The surface this binder covers is a strongly basic patch of the target, where lysines and arginines surround a proline-glycine pair and two glutamates sit at one edge. The target is an RNA-binding S4 domain-containing protein from a Planctomycetota bacterium; S4 domains are small modules that typically bind structured RNA. The structures and the binding outcomes described here are all computed, not measured in an experiment.

Target sequence: MSEQLDGQGKRYITLAQFLKMIQAAESGGAAKALARTGGASVNGERETRPGRKLHHGTTVTIGGTTHTVDLTPKAEKPQKPGETQEAP

Starting binder sequence: SVLSAEEMRLLERLVDRVAERGVRSQNELFNQSYDDIERFARRRLRRLIRRGEIDANLSDDEKELKLWDLIDDIGDRVVPRVYRRYLRRKARRQ

The two are predicted to dock like this:
């Protein structure tokens, strides 16, 4: 289950999954709780649904930091370990 | 429909009460109605598992993803309809 597709066949990650992936929360349960408390904004609007579907290019702001969802297929994007805060 | 007509009418009344408290956007209405929508979605999920339409042996994470899909299906039907009615009422000073 490494790929999730919405009803239109578009790739997505949920808000809770994203919060865990960027380590804003230590577990899936913590990520769900964090979303429900209103600590995140999606494309500039507060979002409390842990299951909110996020597509490529969506921005998530939490803790004063804005993150961009990158769902580029892995075959097209080289891996570059150690990169942080680097521009696309 | 994901819910019966009776369930839809009941949920619409609950969501309408949330809107009457004042909401600034359709997304805010969805967010403030989330617990009500989730309750109906959980009941639907239980029925689907009982009927064998969803595998009862799915992990908790997999069931939660199914639940979230149901929340979206239900909310996407109910919330825009209620929000549109709310805006009409708010604008009614003809």
């Amino acid at each position: 289950m490494s790929e999730q597709l919405d009803g239109q066949g578009k790739r997505y990650i949920t808000l809770a999954q994203f919060l865990k992936m960027i380590q804003a929360a230590e577990s899936g349960g913590a990520a769900k709780a964090l979303a429900r408390t209103g600590g995140a904004s999606v494309n500039g609007e507060r979002e409390t649904r842990p299951g909110r579907k996020l597509h490529h290019g969506t921005t998530v702001t939490i803790g004063g930091t804005t993150h961009t969802v990158d769902l580029t297929p892995k075959a097209e994007k080289p891996q570059k370990p150690g990169e942080t805060q680097e521009a696309p | 429909s994901v819910l019966s007509a009776e369930e839809m009418r009941l949920l619409e009344r609950l969501v309408d009460r949330v809107a009457e408290r004042g909401v600034r956007s359709q997304n805010e209405l969805f967010n403030q109605s989330y617990d009500d929508i989730e309750r109906f979605a959980r009941r639907r999920l239980r029925r689907l598992i009982r009927r064998g339409e969803i595998d009862a042996n799915l992990s908790d994470d997999e069931k939660e993803l199914k639940l979230w899909d149901l929340i979206d299906d239900i909310g996407d039907r109910v919330v825009p309809r209620v929000y549109r009615r709310y805006l009409r009422r708010k604008a009614r000073r003809q």

In the starting model, binder helices 2 and 3 do most of the work. On helix 2, N27 and N31 hydrogen-bond around target R46, E47, T48 and R49, F30 and Y34 lie against R49, and D35 pairs with R36. On helix 3, E64 pairs with K32, W68 covers T14, A16, P50 and G51, and D69 and D72 answer K53 and R49. This starting binder is the first template.

## Design 1: E64Q and W68S

Scoring E64Q with W68S, both on helix 3, suggests far poorer binding to the target. In the template, E64 forms a salt bridge with target K32, and W68 spreads over T14, A16, P50 and G51. With glutamine and serine there, the model no longer places the binder reliably. Serine offers little surface in place of a large aromatic ring, which may be much of the problem, but the pair is not separated. The template stays.

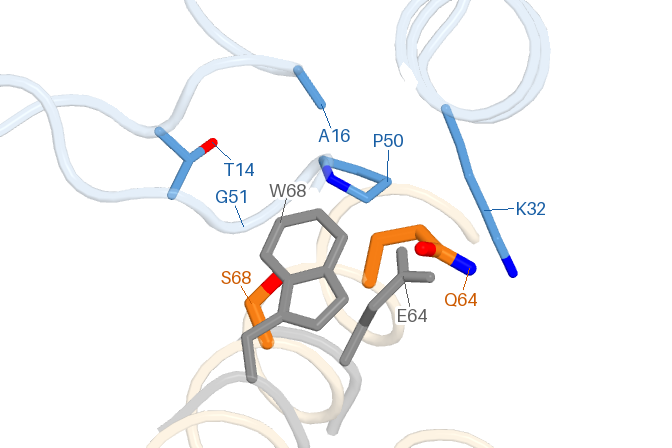
Binder substitutions W68S and E64Q (old side chains gray, new ones orange) near target T14, A16, K32, P50 and G51 (blue). The close-ups each come from a single predicted structure, whose polar contacts are dashed; the discussion ignores those that don't recur across predictions.

## Design 2: E28K and Y34L

For complex formation with the target, the predicted consequence of E28K and Y34L, both on helix 2, is a loss. E28 makes only marginal contact with target E45, and K28 makes none that lasts. Y34 rests on R36, R49 and P50, whereas L34 keeps only R49. Binder E38 gains a salt bridge with R36, L65 reaches Q4, and W68 trades A16 for R49. The smaller contact at 34 may outweigh these gains, though E28K could contribute. The template is unchanged.

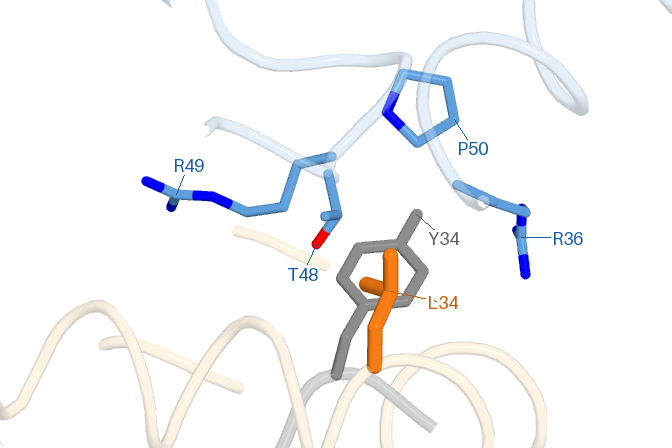
Binder substitution Y34L beside target R36, T48, R49 and P50.

## Design 3: F30H and Y34H

Introducing F30H and Y34H into helix 2 sharply decreases the binder's predicted affinity for the target. H30 still lies against target R49 and even adds a hydrogen bond to it. H34, however, keeps R36 and gives up R49 and P50. Histidine is smaller and more polar than either original ring, so it probably covers this surface less well. The template is kept.

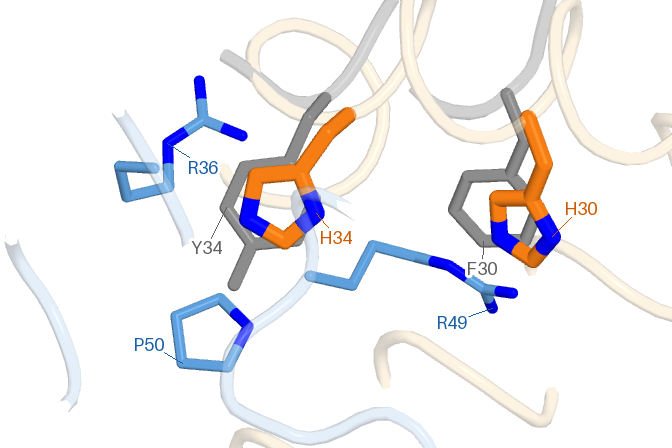
Binder substitutions Y34H and F30H beside target R36, R49 and P50.

## Design 4: N27D, F30H and Y34L

By the run's predictions, N27D, F30H and Y34L together appear to compromise binding severely. All three sit on helix 2. The template's N27 touches target E45 and hydrogen-bonds to E47 and R49, while F30 and Y34 cover R49 and its neighbors. None of these contacts can be traced in the new model, whose docking is not trustworthy. An aspartate at 27 would bring negative charge toward two glutamates, a plausible source of repulsion, but the three changes are not disentangled. The template remains.

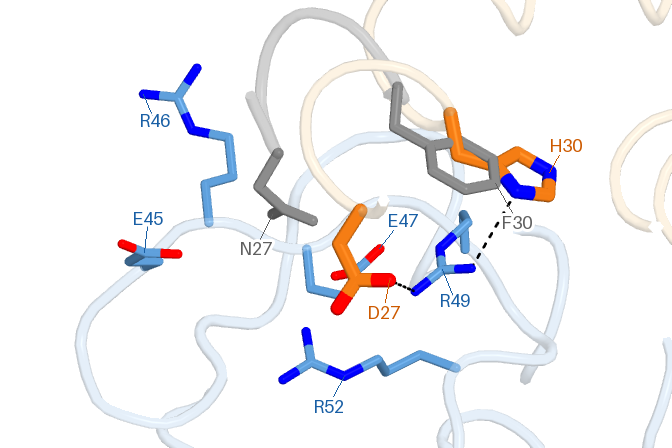
Binder substitutions N27D and F30H near target E45, R46, E47, R49 and R52.

## Design 5: Y34L, L45F and W68Y

The effect of Y34L, L45F and W68Y on predicted binding, judged against the template, is an improvement. On helix 2, L34 keeps target R36 and R49 but leaves P50, and position 45 has no lasting target contact with either side chain. On helix 3, Y68 holds P50 and G51 but releases T14 and A16. Binder E38 now forms a salt bridge with R36, which may help offset the lost packing. Which substitution matters most is unresolved. All three carry forward in the new template.

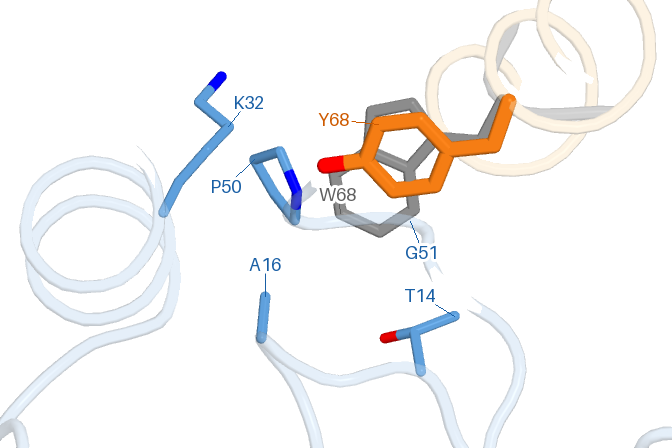
Binder substitution W68Y near target T14, A16, K32, P50 and G51.

## Design 6: R17E and R42G

Scoring R17E and R42G suggests better binding to the target. Residue 17 is on helix 1 and residue 42 on helix 2, and neither has a steady target contact before or after, so the contacts do not explain the gain. Both substitutions do remove positive charge from the binder, which could ease long-range repulsion from a basic target; that is only an inference. Both join the template.

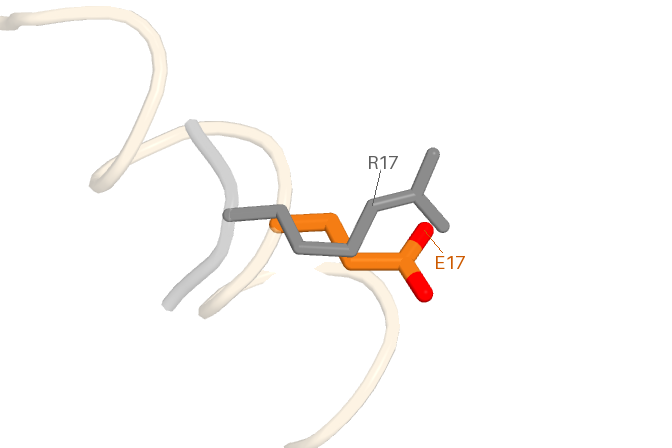
Binder substitution R17E, with no target residue close enough to be drawn.

## Design 7: N31T, D35L and L65M

For complex formation, the predicted consequence of N31T, D35L and L65M is a large loss. On helix 2, the template's N31 hydrogen-bonds to target T48 and to the backbone of R46 while resting on E47; T31 only leans on T48. D35 gives up its salt bridge with R36, and L35 makes just slight contact there. On helix 3, residue 65 moves from Q4 to Y12 and T14. Leaving an arginine without its acidic partner is a likely cost, though not an isolated one. The template stands.

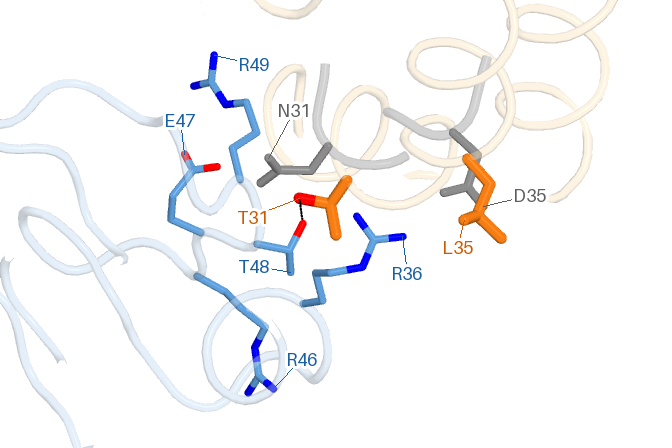
Binder substitutions N31T and D35L near target R36, R46, E47, T48 and R49.

## Design 8: E64I and Y68F

Introducing E64I and Y68F into helix 3 greatly decreases the binder's predicted affinity for the target. F68 keeps the tyrosine's packing on target T14, P50 and G51, and N31 gains a hydrogen bond to the backbone of T48. The clear loss is at 64, where the glutamate's packing and salt bridge with K32 disappear and isoleucine puts nothing steady in their place. That unpaired lysine may explain part of the drop, but losing the tyrosine hydroxyl could also matter. The template is retained.

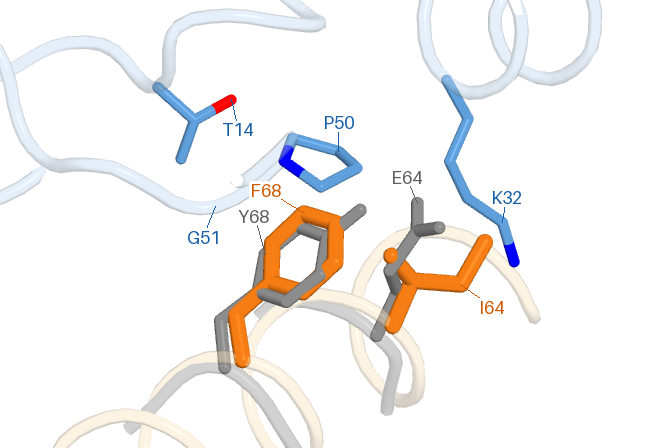
Binder substitutions Y68F and E64I near target T14, K32, P50 and G51.

## Design 9: L34Y, E64S and D72E

By the run's predictions, L34Y, E64S and D72E together appear to boost binding. On helix 2, Y34 returns and covers target P50 as well as R36 and R49. On helix 3, S64 loses K32, but binder E38 moves its salt bridge from R36 to K32. E72 keeps R49, gives up K53 and rests on G51. N31 now hydrogen-bonds to E47 and the backbone of T48 rather than that of R46, while L65 leaves Q4. The wider aromatic contact and the replacement partner for K32 plausibly help, without either being proven decisive. All three substitutions enter the template.

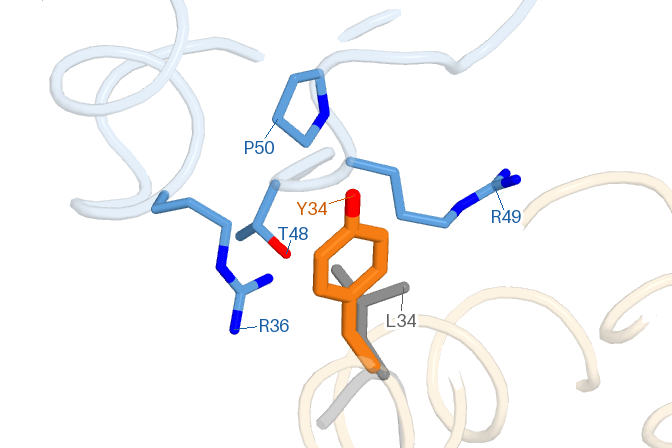
Binder substitution L34Y beside target R36, T48, R49 and P50.

## Design 10: F30I and N31Y

The effect of F30I and N31Y on predicted binding, judged against the template, is a severe reduction. On helix 2, F30 lies on target R49, and N31 hydrogen-bonds to E47, to T48 and to the backbone of T48. The new model gives no dependable docking, so no replacement contacts can be described. Tyrosine is much bulkier than asparagine and may not fit the same space, though F30I could contribute. The template stays in place.

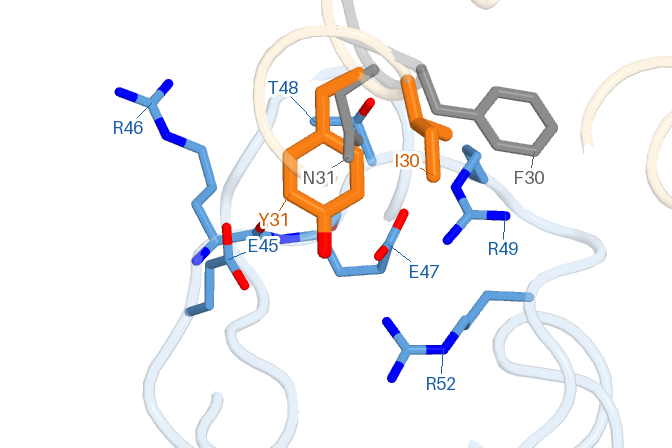
Binder substitutions N31Y and F30I, laid onto the earlier design's pose, near target E45, R46, E47, T48, R49 and R52.

## Design 11: F30L, D35K and D61L

Scoring F30L, D35K and D61L suggests far poorer binding to the target. L30 still packs against target R49. At 35, also on helix 2, a salt bridge with R36 becomes a glancing contact between two positive charges, a likely source of repulsion. On helix 3, residue 61 shifts from a faint touch on K20 to faint touches on Q4 and Q17. N27 swaps E47 and R49 for E45, and N31 loses E47; E38 gaining R36 and L65 gaining Q4 do not compensate. The template is unaltered.

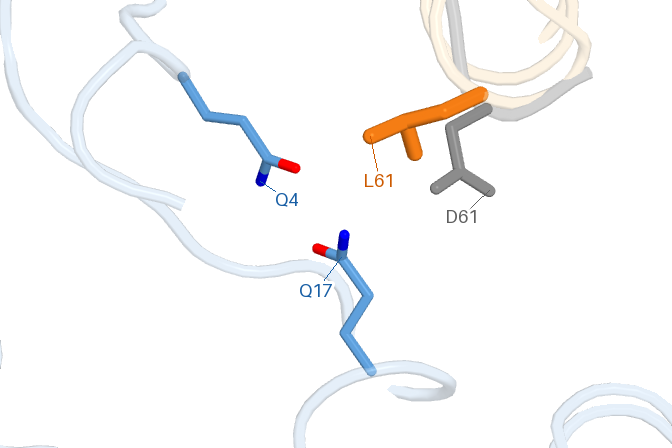
Binder substitution D61L near target Q4 and Q17, with the old binder laid onto the new pose.

## Design 12: E28L, F30M and N31F

For complex formation with the target, the predicted consequence of E28L, F30M and N31F is a large loss. These are all helix 2 positions. E28 has no steady contact to lose, but F30 covers target R49 and N31 hydrogen-bonds to E47 and T48. The model cannot settle on a credible arrangement for the new binder. A phenylalanine side chain cannot hydrogen-bond as asparagine does, which may be costly here, though the other changes are not excluded. The template continues.

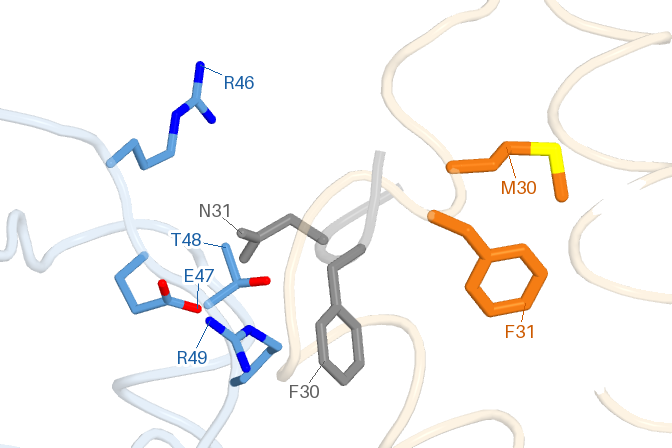
Binder substitutions N31F and F30M, laid onto the earlier design's pose, near target R46, E47, T48 and R49.

## Design 13: F30M and L65I

Introducing F30M and L65I decreases the binder's predicted affinity for the target. On helix 2, M30 still packs on target R49. On helix 3, L65 sits against Q17, while I65 only grazes Q4 and Q17. That weaker packing may contribute, as may the loss of the ring at 30; the pair leaves this open. The template is not replaced.

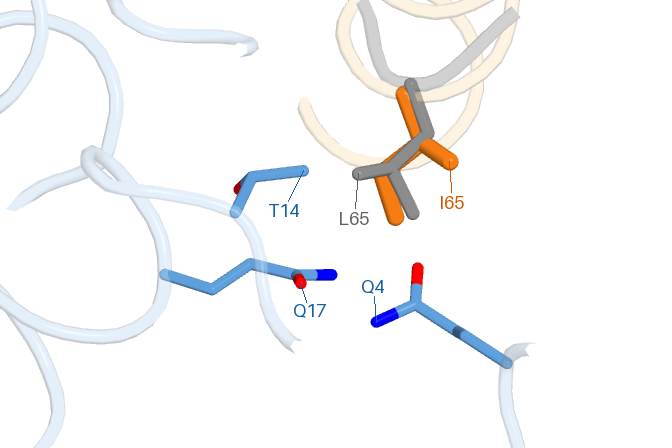
Binder substitution L65I near target Q4, T14 and Q17.

## Design 14: E28Q, D69H and E72F

By the run's predictions, E28Q, D69H and E72F together appear to compromise binding severely. The template's D69 pairs with target K53, and E72 pairs with R49 while resting on G51; both are on helix 3. E28, on helix 2, has no steady contact. No reliable docking emerges once they change. Losing two acids that face basic residues is the likeliest cost, though the share of each is unknown. The template holds.

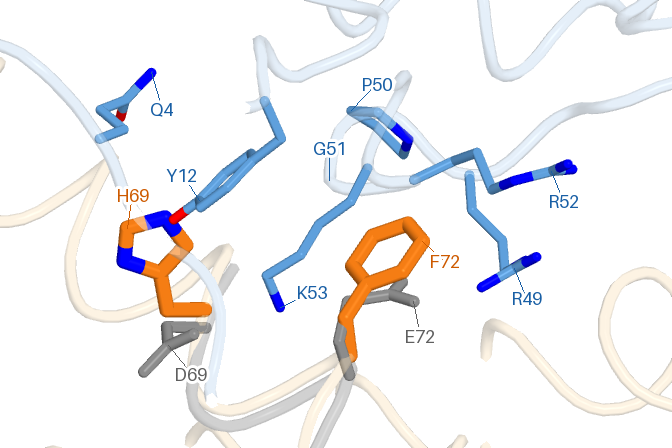
Binder substitutions E72F and D69H, laid onto the earlier design's pose, near target Q4, Y12, R49, P50, G51, R52 and K53.

## Design 15: S25T, Y34K and D35W

The effect of S25T, Y34K and D35W on predicted binding, judged against the template, is a steep reduction. S25, in a loop, only brushes target E45. On helix 2, Y34 covers R36, R49 and P50, and D35 pairs with R36. The model offers no binding arrangement worth trusting. Adding a positive charge at 34 and removing a negative one at 35, both beside arginines, probably works against binding. The template persists.

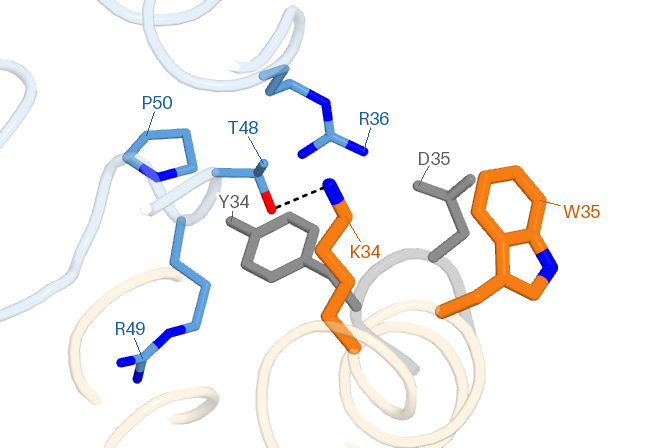
Binder substitutions Y34K and D35W near target R36, T48, R49 and P50.

## Design 16: Y34R, D61E and Y68R

Scoring Y34R, D61E and Y68R suggests far poorer binding to the target. Y34 on helix 2 covers target R36, R49 and P50; Y68 on helix 3 covers P50 and G51; D61, also on helix 3, touches K20 only faintly. The new complex cannot be modelled with confidence. Two aromatic rings give way to positive charges on a basic surface, a likely cause of repulsion, although their effects are not separated. The template remains as it was.

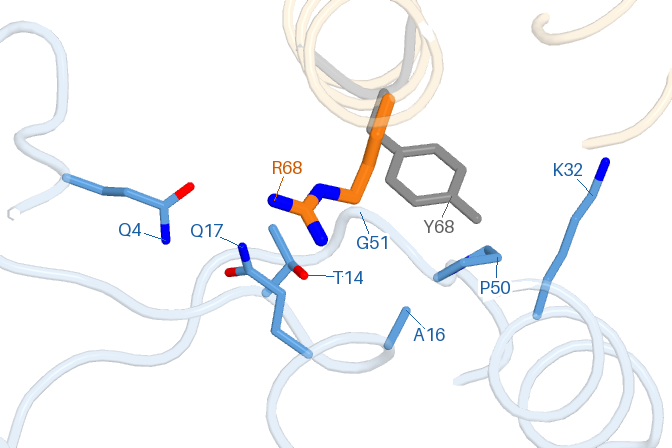
Binder substitution Y68R, laid onto the earlier design's pose, near target Q4, T14, A16, Q17, K32, P50 and G51.

## Design 17: Y34W and E38T

For complex formation with the target, the predicted consequence of Y34W and E38T, both on helix 2, is no clear difference. W34 packs on the same target residues as Y34: R36, R49 and P50. T38 loses the salt bridge that E38 makes with K32. Either that bridge adds little here, or the larger ring makes up for it. The template is kept.

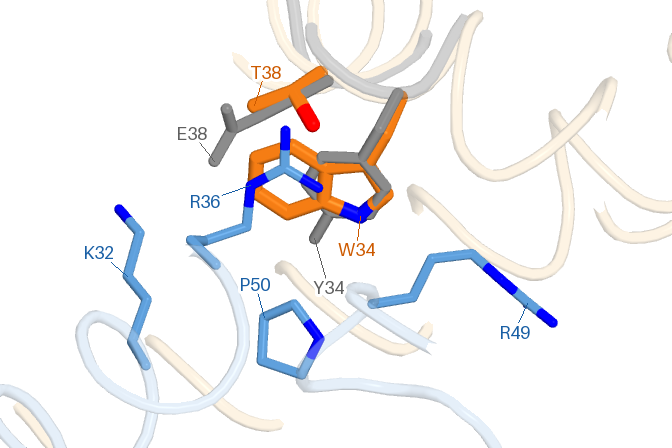
Binder substitutions Y34W and E38T near target K32, R36, R49 and P50.

## The final binder

The best design overall is the template set by design 9. It is predicted to bind far better than the starting binder, and its modelled interface is confident. It differs from the start by R17E, R42G, L45F, E64S, W68Y and D72E.

Final binder sequence: SVLSAEEMRLLERLVDEVAERGVRSQNELFNQSYDDIERFAGRRFRRLIRRGEIDANLSDDEKSLKLYDLIEDIGDRVVPRVYRRYLRRKARRQ

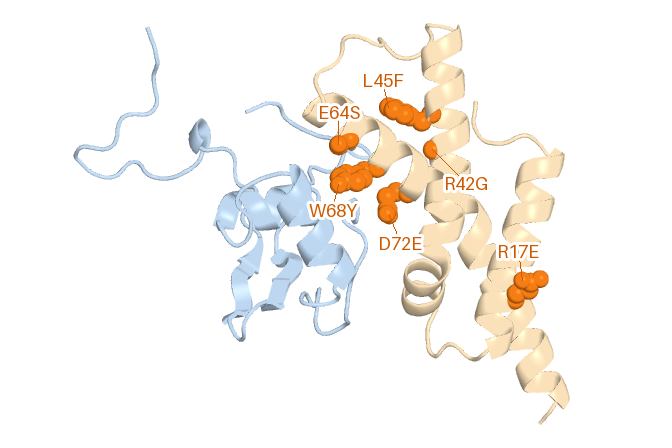
The whole final complex, with the target pale blue, the binder pale orange, and side chains that differ from the start as orange spheres.

## What this target wants from a binder

The predictions favor a binder that meets a basic surface with acids and aromatic rings. Aspartate at 35, facing target R36, is the steadiest case: leucine, lysine and tryptophan there all appear in designs predicted to be far worse. Acids at 69 and 72 suit K53 and R49, with glutamate at 72 part of a predicted gain. An acid near K32 looks useful, but its place is flexible, and the neutral result with E38T leaves its value in doubt.

Position 34 favors a broad aromatic, tyrosine or tryptophan, over R36, R49 and P50. Leucine is tolerated in one improved combination; histidine, lysine and arginine appear only in much poorer ones. Position 68 favors tyrosine over P50 and G51, while serine, arginine and even phenylalanine occur in losing combinations. Phenylalanine at 30 and leucine at 65 are also best left alone, though never tested singly.

Asparagines at 27 and 31 suit the polar edge around E47, T48 and R49, and every replacement tried there accompanies a large predicted loss. The main things to avoid are added positive charge at the interface, lost acids opposite arginine or lysine, and bulky or nonpolar groups in place of N31. Away from the contacts, trimming positive charge at 17 and 42 accompanies a predicted gain, for reasons the model does not show. Since every design combines substitutions, these remain preferences to test one at a time.